# Shaping a minibinder against a Malacalcyonacea OARD1-like protein

A tryptophan on a helix is the most distinctive residue at this site on the ADP-ribose glycohydrolase OARD1-like protein from Malacalcyonacea. The sequence used may be a single domain of it.

Target: MRKPILNILRCSSLYLRSLCRSHAITSTAQVENTGNFSLEETQGQPWKLFLSPVDTAIAHSVSCDFQMDKGIAKQFLKQYGNFNELIEKGLDFPEGREVGKIGVLQTKERFVYYLITRPKWWDSSTLRAMEQSLHSMQSHCIQNNVKRLAIPRIGAHYDRLEWDKVRGLITDIFQHSNITITAYTHR

Starting 67-residue minibinder: MTLSEETLANLQEFKDTGDWKYFQRAIRLYRKLQAEAEGGSEEDREILAEMYEAFEIVMAAVEEEED

Here is the predicted structure of the unmutated complex.
Amino acid sequence: MRKPILNILRCSSLYLRSLCRSHAITSTAQVENTGNFSLEETQGQPWKLFLSPVDTAIAHSVSCDFQMDKGIAKQFLKQYGNFNELIEKGLDFPEGREVGKIGVLQTKERFVYYLITRPKWWDSSTLRAMEQSLHSMQSHCIQNNVKRLAIPRIGAHYDRLEWDKVRGLITDIFQHSNITITAYTHR
Amino acid sequence: MTLSEETLANLQEFKDTGDWKYFQRAIRLYRKLQAEAEGGSEEDREILAEMYEAFEIVMAAVEEEED
């Protein structure tokens, strides 16, 4: 019997349907297409990146200690595990585990990138560290033929970086890559 | 149960228990719905949109409880 579960969710959904209609207009204004590269900013909560199509890689930033207690990092922890569980699942550090590098988890569906942008969970990042981590991710994407990538506004919260500057780094680094990047923005 | 009914059932279990295995199951079912909606009818796309909204409702509730 479908009714009890759907009724609970349907009652709440009428309010959210009205909100969802308003955000679709914003996403198309941010498309940049240089060669086969594009960066699309979409209105939506970052957890929506977990609903990306198959073959879409996903990424977020972490500290080198892999403390994922807040924000989108907590949802990555819930979805894929804490540091010890990630190591058991084959989390790889192609260039070592340090600021300016990446961790990579290959799941059955997609690559999951952990950009290492700060030493400890309480530290701020720098644009240099973010740039270096983005370069490492771009290299891995090219080597592994990753054509779609979904991200939050990397750097905007616990890295304490300006999104406009990080977006510029993403464009500069990926502009000659055959990749579509979707960034989920949330106010 | 239909795919959409199973998706909602797993989202409800995730909301009730906080166990992320139900979220992961709901994602896999949602993917089957995405595949059915590819090139499909408007009804298929509406079902997909309803499931997407169900994810939004459940995630809002779960995030609020964690704070």

All structures and binding changes here came from a computational model, not from experiment. Mutations always refer to the binder, and each candidate was built on and compared with the working design, the best one so far.

## 1. Gln24Arg

Gln24, in helix 2, had no assignable contacts because the starting design lacked a reliable pose. With arginine, the candidate was predicted to bind far more tightly and became the working design. Arg24 hydrogen-bonded to the backbone of target Lys78 and rested against target Gln79, so its longer reach probably supplied an anchor.

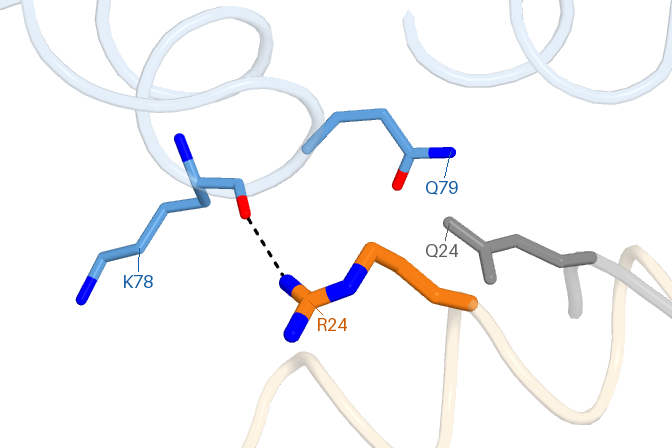
Gln24Arg beside target Lys78 and Gln79, with the old side chain gray, the new one orange and target residues blue. Only one of the repeated predictions is pictured each time, with dashes for its possible hydrogen bonds; the text counts only contacts that most of the models share.

## 2. Trp20Arg/Ile27Leu/Glu46Asp

In helix 2, Trp20 lay against target Gln75, Lys78 and Gln79, and Ile27 against target Phe50 and Leu51. Glu46, in helix 3, had no stable partner. The set was predicted to be very harmful. No dependable pose remained, perhaps because arginine traded a broad ring for a positive charge near target Lys78.

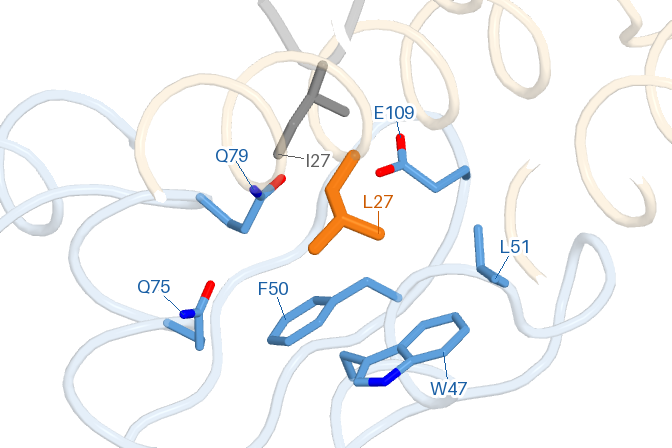
Ile27Leu with target Trp47, Phe50, Leu51, Gln75, Gln79 and Glu109.

## 3. Glu43Ala/Asp44Glu/Glu46Trp

None of these helix 3 acids touched the target consistently. The candidate was inferior by the score. The pose shifted and Trp46 met target Leu16, outside the main site, evidently without a net benefit.

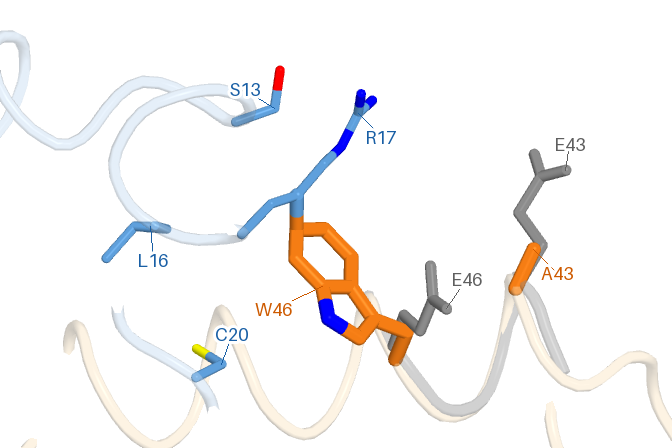
Glu46Trp and Glu43Ala near target Ser13, Leu16, Arg17 and Cys20, with the old binder overlaid on the new pose.

## 4. Val58Ala

Val58, in helix 3, made no lasting target contact. Alanine was predicted to be helpful and was kept. The pose moved, but Ala58 found no partner either, so the contacts leave the gain unexplained. Alanine's preference for helices may have contributed.

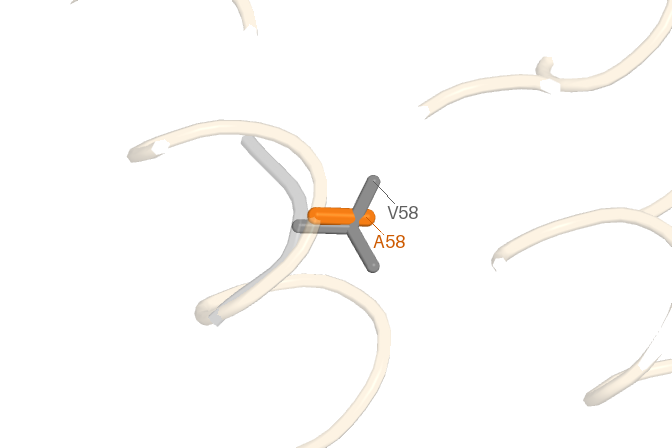
Val58Ala, with the old binder overlaid on the new pose and no target residue close enough to draw.

## 5. Trp20Lys/Leu48Ala/Glu53Asp

Trp20 now covered target Phe50, Gln75, Lys78 and Gln79, while Leu48 and Glu53 in helix 3 had no steady partners. This candidate was predicted to bind far more weakly. It had no reliable pose, and losing the tryptophan was again a suspect, though the other mutations could have disturbed helix 3.

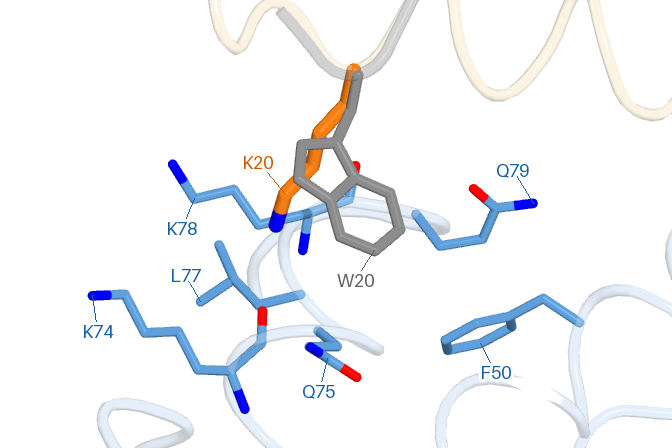
Trp20Lys overlaid on the earlier pose, with target Phe50, Lys74, Gln75, Leu77, Lys78 and Gln79.

## 6. Trp20Gln/Glu50Tyr/Met59Lys

Trp20 held the same patch. In helix 3, Glu50 was unengaged and Met59 leaned on target Trp47. By the score, the result was far inferior. In a different pose, Gln20 lost its hold while Lys59 still met target Trp47. Tyr50 bonded to the backbone of target Ile8 and packed against target Ile8, Leu9, Ser12 and Leu16, apparently a poor substitute for the original arrangement.

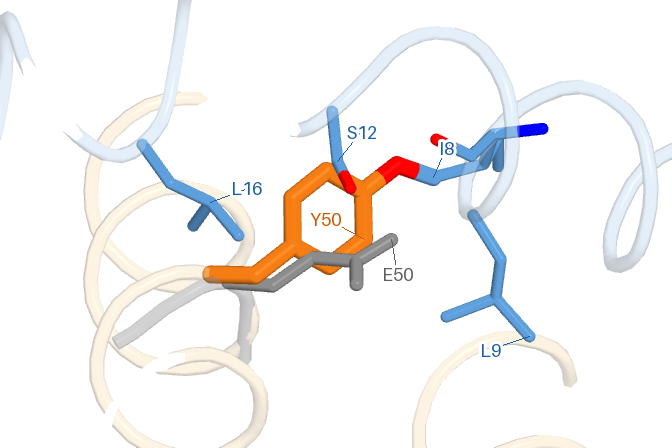
Glu50Tyr with target Ile8, Leu9, Ser12 and Leu16, the old binder overlaid on the new pose.

## 7. Ile27Trp/Glu38Trp/Glu53Leu

Ile27 sat against target Phe50 and Leu51, whereas Glu38, in a loop, and Glu53 had no regular contacts. Much weaker binding was predicted. The model found no convincing pose, possibly because tryptophan was too bulky for position 27.

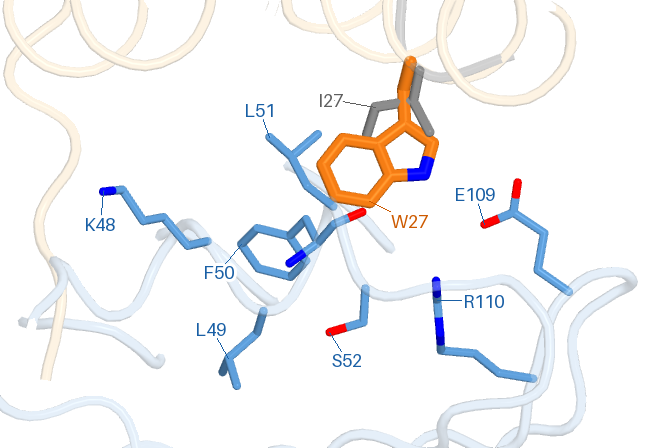
Ile27Trp overlaid on the earlier pose, with target Lys48, Leu49, Phe50, Leu51, Ser52, Glu109 and Arg110.

## 8. Phe23Leu/Tyr52His/Glu63Asp

Phe23, in helix 2, contacted target Phe50 and Gln79. In helix 3, Tyr52 lay on target Lys48 and Leu51, and Glu63 hydrogen-bonded to target Gln75. Together the mutations were predicted to be harmful.

Leu23 only grazed target Gln79, His52 target Leu51, and Asp63 target Gln45 and Trp47. As the pose shifted, binder Gln34 gained a bond to the backbone of target Leu51, but Trp20 left target Phe50 and Arg31 lost its bond to target Ser52. The smaller side chains probably fell short of their partners.

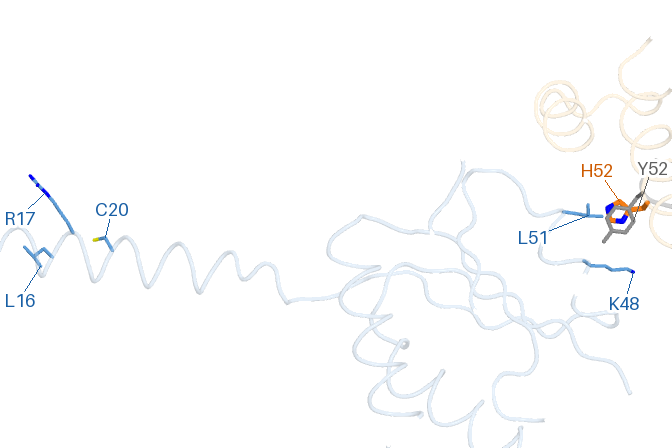
Tyr52His with target Leu16, Arg17, Cys20, Lys48 and Leu51.

## 9. Phe55Ala

Phe55, in helix 3, spanned target Trp47 and Leu51. Alanine was predicted to bind much more weakly. It retained only target Trp47, and in the shifted pose Trp20 lost target Phe50 while Ile27 lost target Phe50 and Leu51. The ring therefore seemed to help seat helix 2 as well.

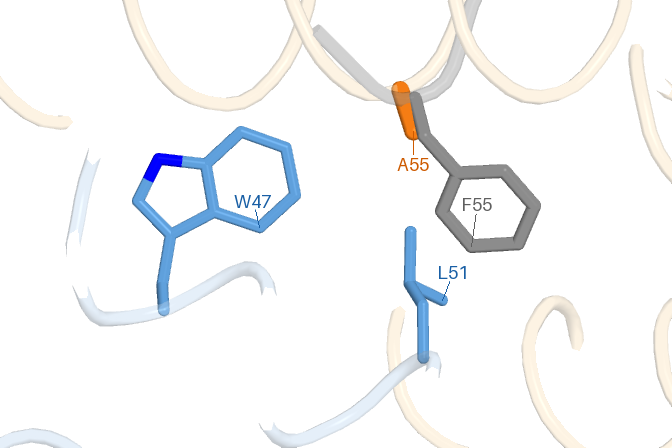
Phe55Ala with target Trp47 and Leu51.

## 10. Phe55Tyr

The same ring, resting on target Trp47 and Leu51, gained a hydroxyl. That was predicted to be severely harmful. No trustworthy pose survived, suggesting that this nonpolar spot had no room or hydrogen-bonding partner for the added group.

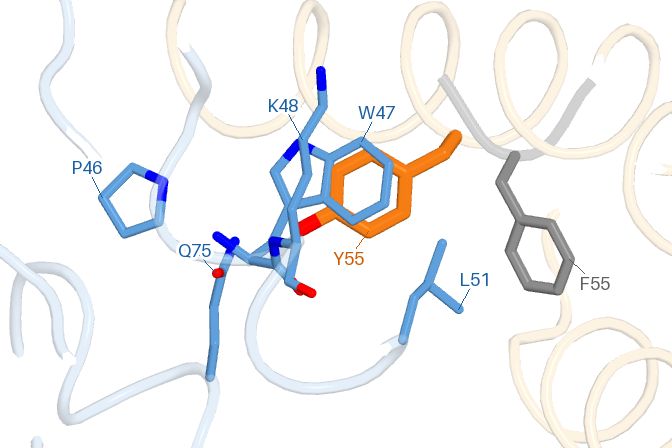
Phe55Tyr overlaid on the earlier pose, with target Pro46, Trp47, Lys48, Leu51 and Gln75.

## 11. Arg45Phe

Arg45, in helix 3, only brushed target Arg17. Phenylalanine was inferior by the score. The pose shifted and Phe45 had no steady partner, which offered little explanation.

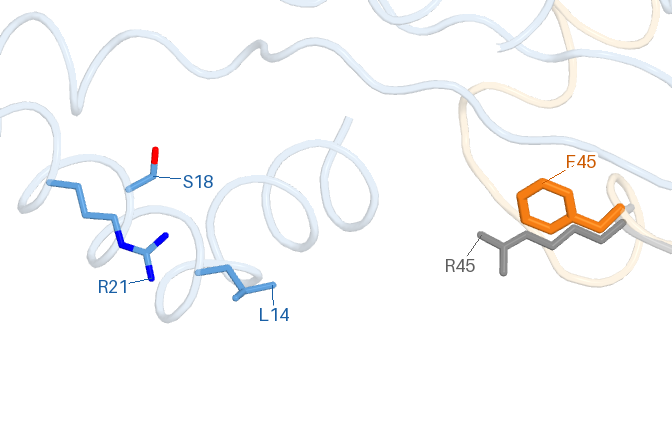
Arg45Phe with target Leu14, Ser18 and Arg21.

## 12. Thr7Ile/Arg31His/Glu36Val

Thr7 in helix 1 and Glu36 in helix 2 were unengaged. Arg31, in helix 2, bonded to the backbone of target Ser52, packed against target Val54 and formed a salt bridge with target Glu109, but sat near the like charge of target Arg110. The candidate was predicted to bind more tightly, and all three mutations were carried forward.

His31 bonded to the backbone of target Phe50 and touched target Val54 and Glu109, while Ile7 and Val36 stayed unengaged. In the adjusted pose, Trp20 swapped packing for a hydrogen bond at target Gln79, Gln34 bonded to the backbone of target Leu51, and Trp20 and Phe23 left target Phe50. Relieved charge repulsion may have helped, but no mutation was tested alone.

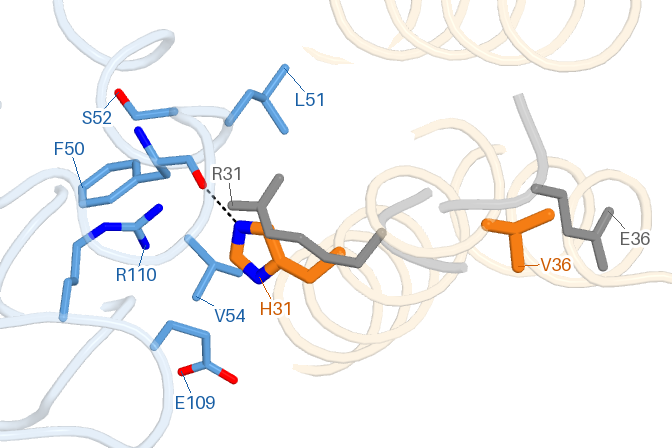
Arg31His and Glu36Val with target Phe50, Leu51, Ser52, Val54, Glu109 and Arg110.

## 13. Phe55Ala

Phe55 still bridged target Trp47 and Leu51 in the updated working design. Alanine was predicted to be harmful here too, though by a smaller margin. It scarcely reached either residue, consistent with a need for nonpolar bulk.

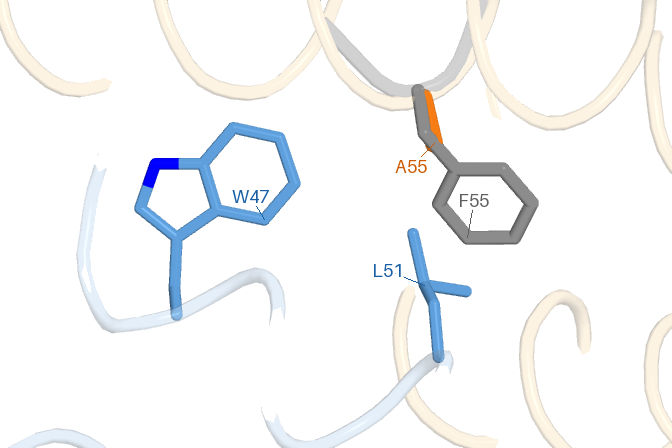
Phe55Ala with target Trp47 and Leu51.

## 14. Gln12Thr

Gln12, in helix 1, had no persistent target contact. Threonine was predicted to be harmless but no real gain, so it was not kept. Despite a shift in pose, Thr12 also stayed out of the interface.

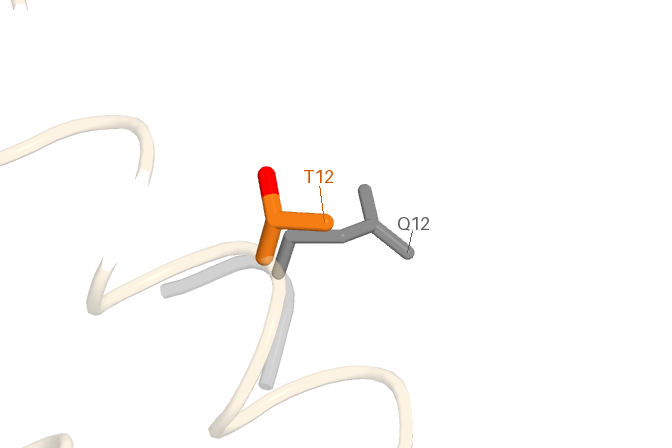
Gln12Thr, with no target residue near enough to show.

## 15. Phe23Leu/His31Ala/Phe55Val

Phe23 now touched target Trp47, His31 engaged target Phe50, Val54 and Glu109, and Phe55 covered target Trp47 and Leu51. This combination was far inferior by the score.

Leu23 lost contact, Ala31 merely skimmed target Val54 and Glu109, and Val55 kept only target Leu51. With the pose displaced, Trp20 lost target Gln75 and Gln79, and Tyr52 lost target Lys48. A new salt bridge from binder Glu66 to target Lys74 apparently could not offset the missing rings.

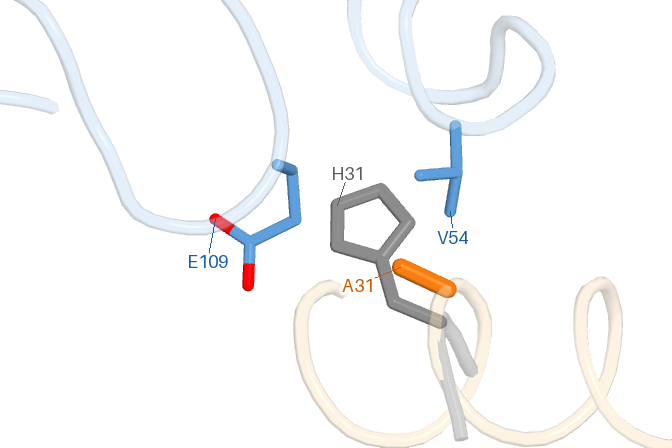
His31Ala with target Val54 and Glu109, the old binder overlaid on the new pose.

## 16. Ile27Thr/Ala35Arg/Glu63Gln

Ile27 rested on target Phe50 and Leu51, Ala35 in helix 2 had no partner, and Glu63 bonded to target Gln75. Tighter binding was predicted, and this became the working design.

Thr27 kept target Leu51 and hydrogen-bonded to target Gln79. Arg35 reached target Val54 and bonded to the backbone of target Lys108, while Gln63 switched its bond to target Gln45. Phe23 regained target Phe50 and Gln79, and His31 picked up target Leu51. The added hydrogen bonds and packing plausibly contributed, though the credit could not be divided.

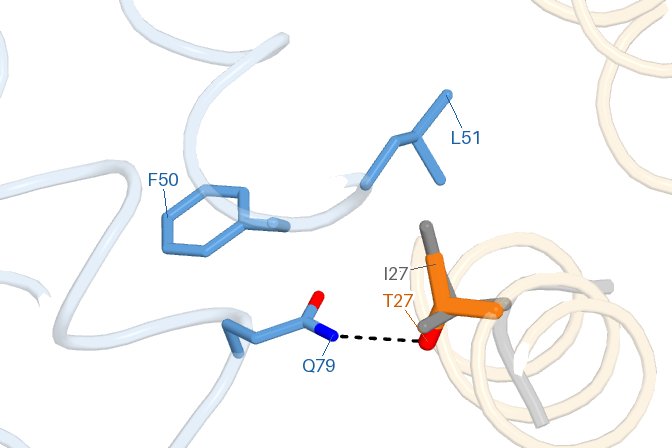
Ile27Thr with target Phe50, Leu51 and Gln79.

## 17. Thr2Ser

Thr2, in the N-terminal loop, had no steady target contact. Predicted binding was essentially unchanged, and the mutation was not adopted. Ser2 was equally unengaged.

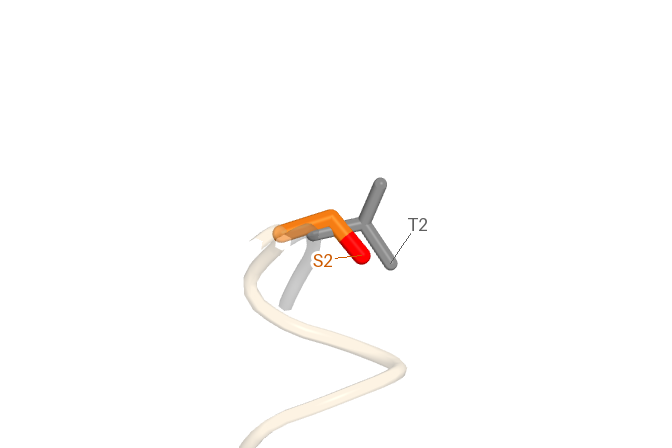
Thr2Ser, with no target residue within drawing range.

## What the predictions favor

Candidate 16 was the best overall, far superior to the start by the score and with a confidently predicted interface. It carried Thr7Ile/Gln24Arg/Ile27Thr/Arg31His/Ala35Arg/Glu36Val/Val58Ala/Glu63Gln.

Final design: MTLSEEILANLQEFKDTGDWKYFRRATRLYHKLQRVAEGGSEEDREILAEMYEAFEIAMAAVQEEED

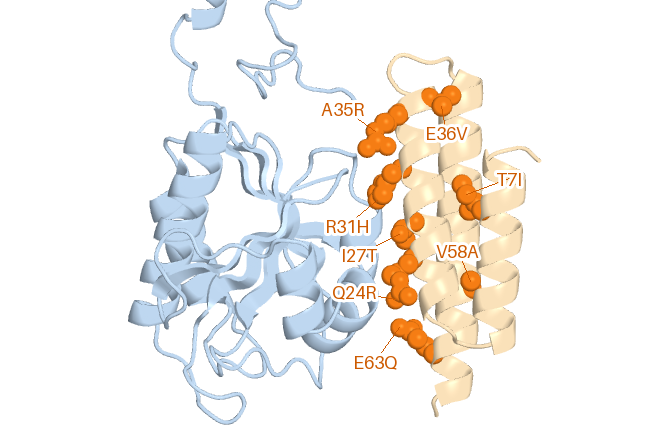
The final complex, with the target pale blue, the binder pale orange and side chains that differ from the start as orange spheres.

The predictions favored covering target Trp47, Phe50 and Leu51 with large, mostly aromatic side chains from binder helices 2 and 3: Phe23, Tyr30, Tyr52, Phe55 and Met59. The evidence was clearest for phenylalanine at 55, where both alanine and tyrosine were predicted to be harmful on their own.

Around that core, the model favored hydrogen-bond donors. Arg24, the largest isolated gain, reached the backbone of target Lys78, while Trp20 and the compact Thr27 bonded to target Gln79. His31, Gln34 and Arg35 engaged backbone groups at target Phe50 to Ser52 and Lys108. On helix 3, Glu56 paired with target Lys48 and Gln63 with target Gln45.

The predictions argued against shrinking the interface aromatics or adding large hydrophobic residues at peripheral positions such as 45, 46 and 50. They also disfavored replacing Trp20 or putting a bulky residue at 27, although those mutations were only tested in combination with others.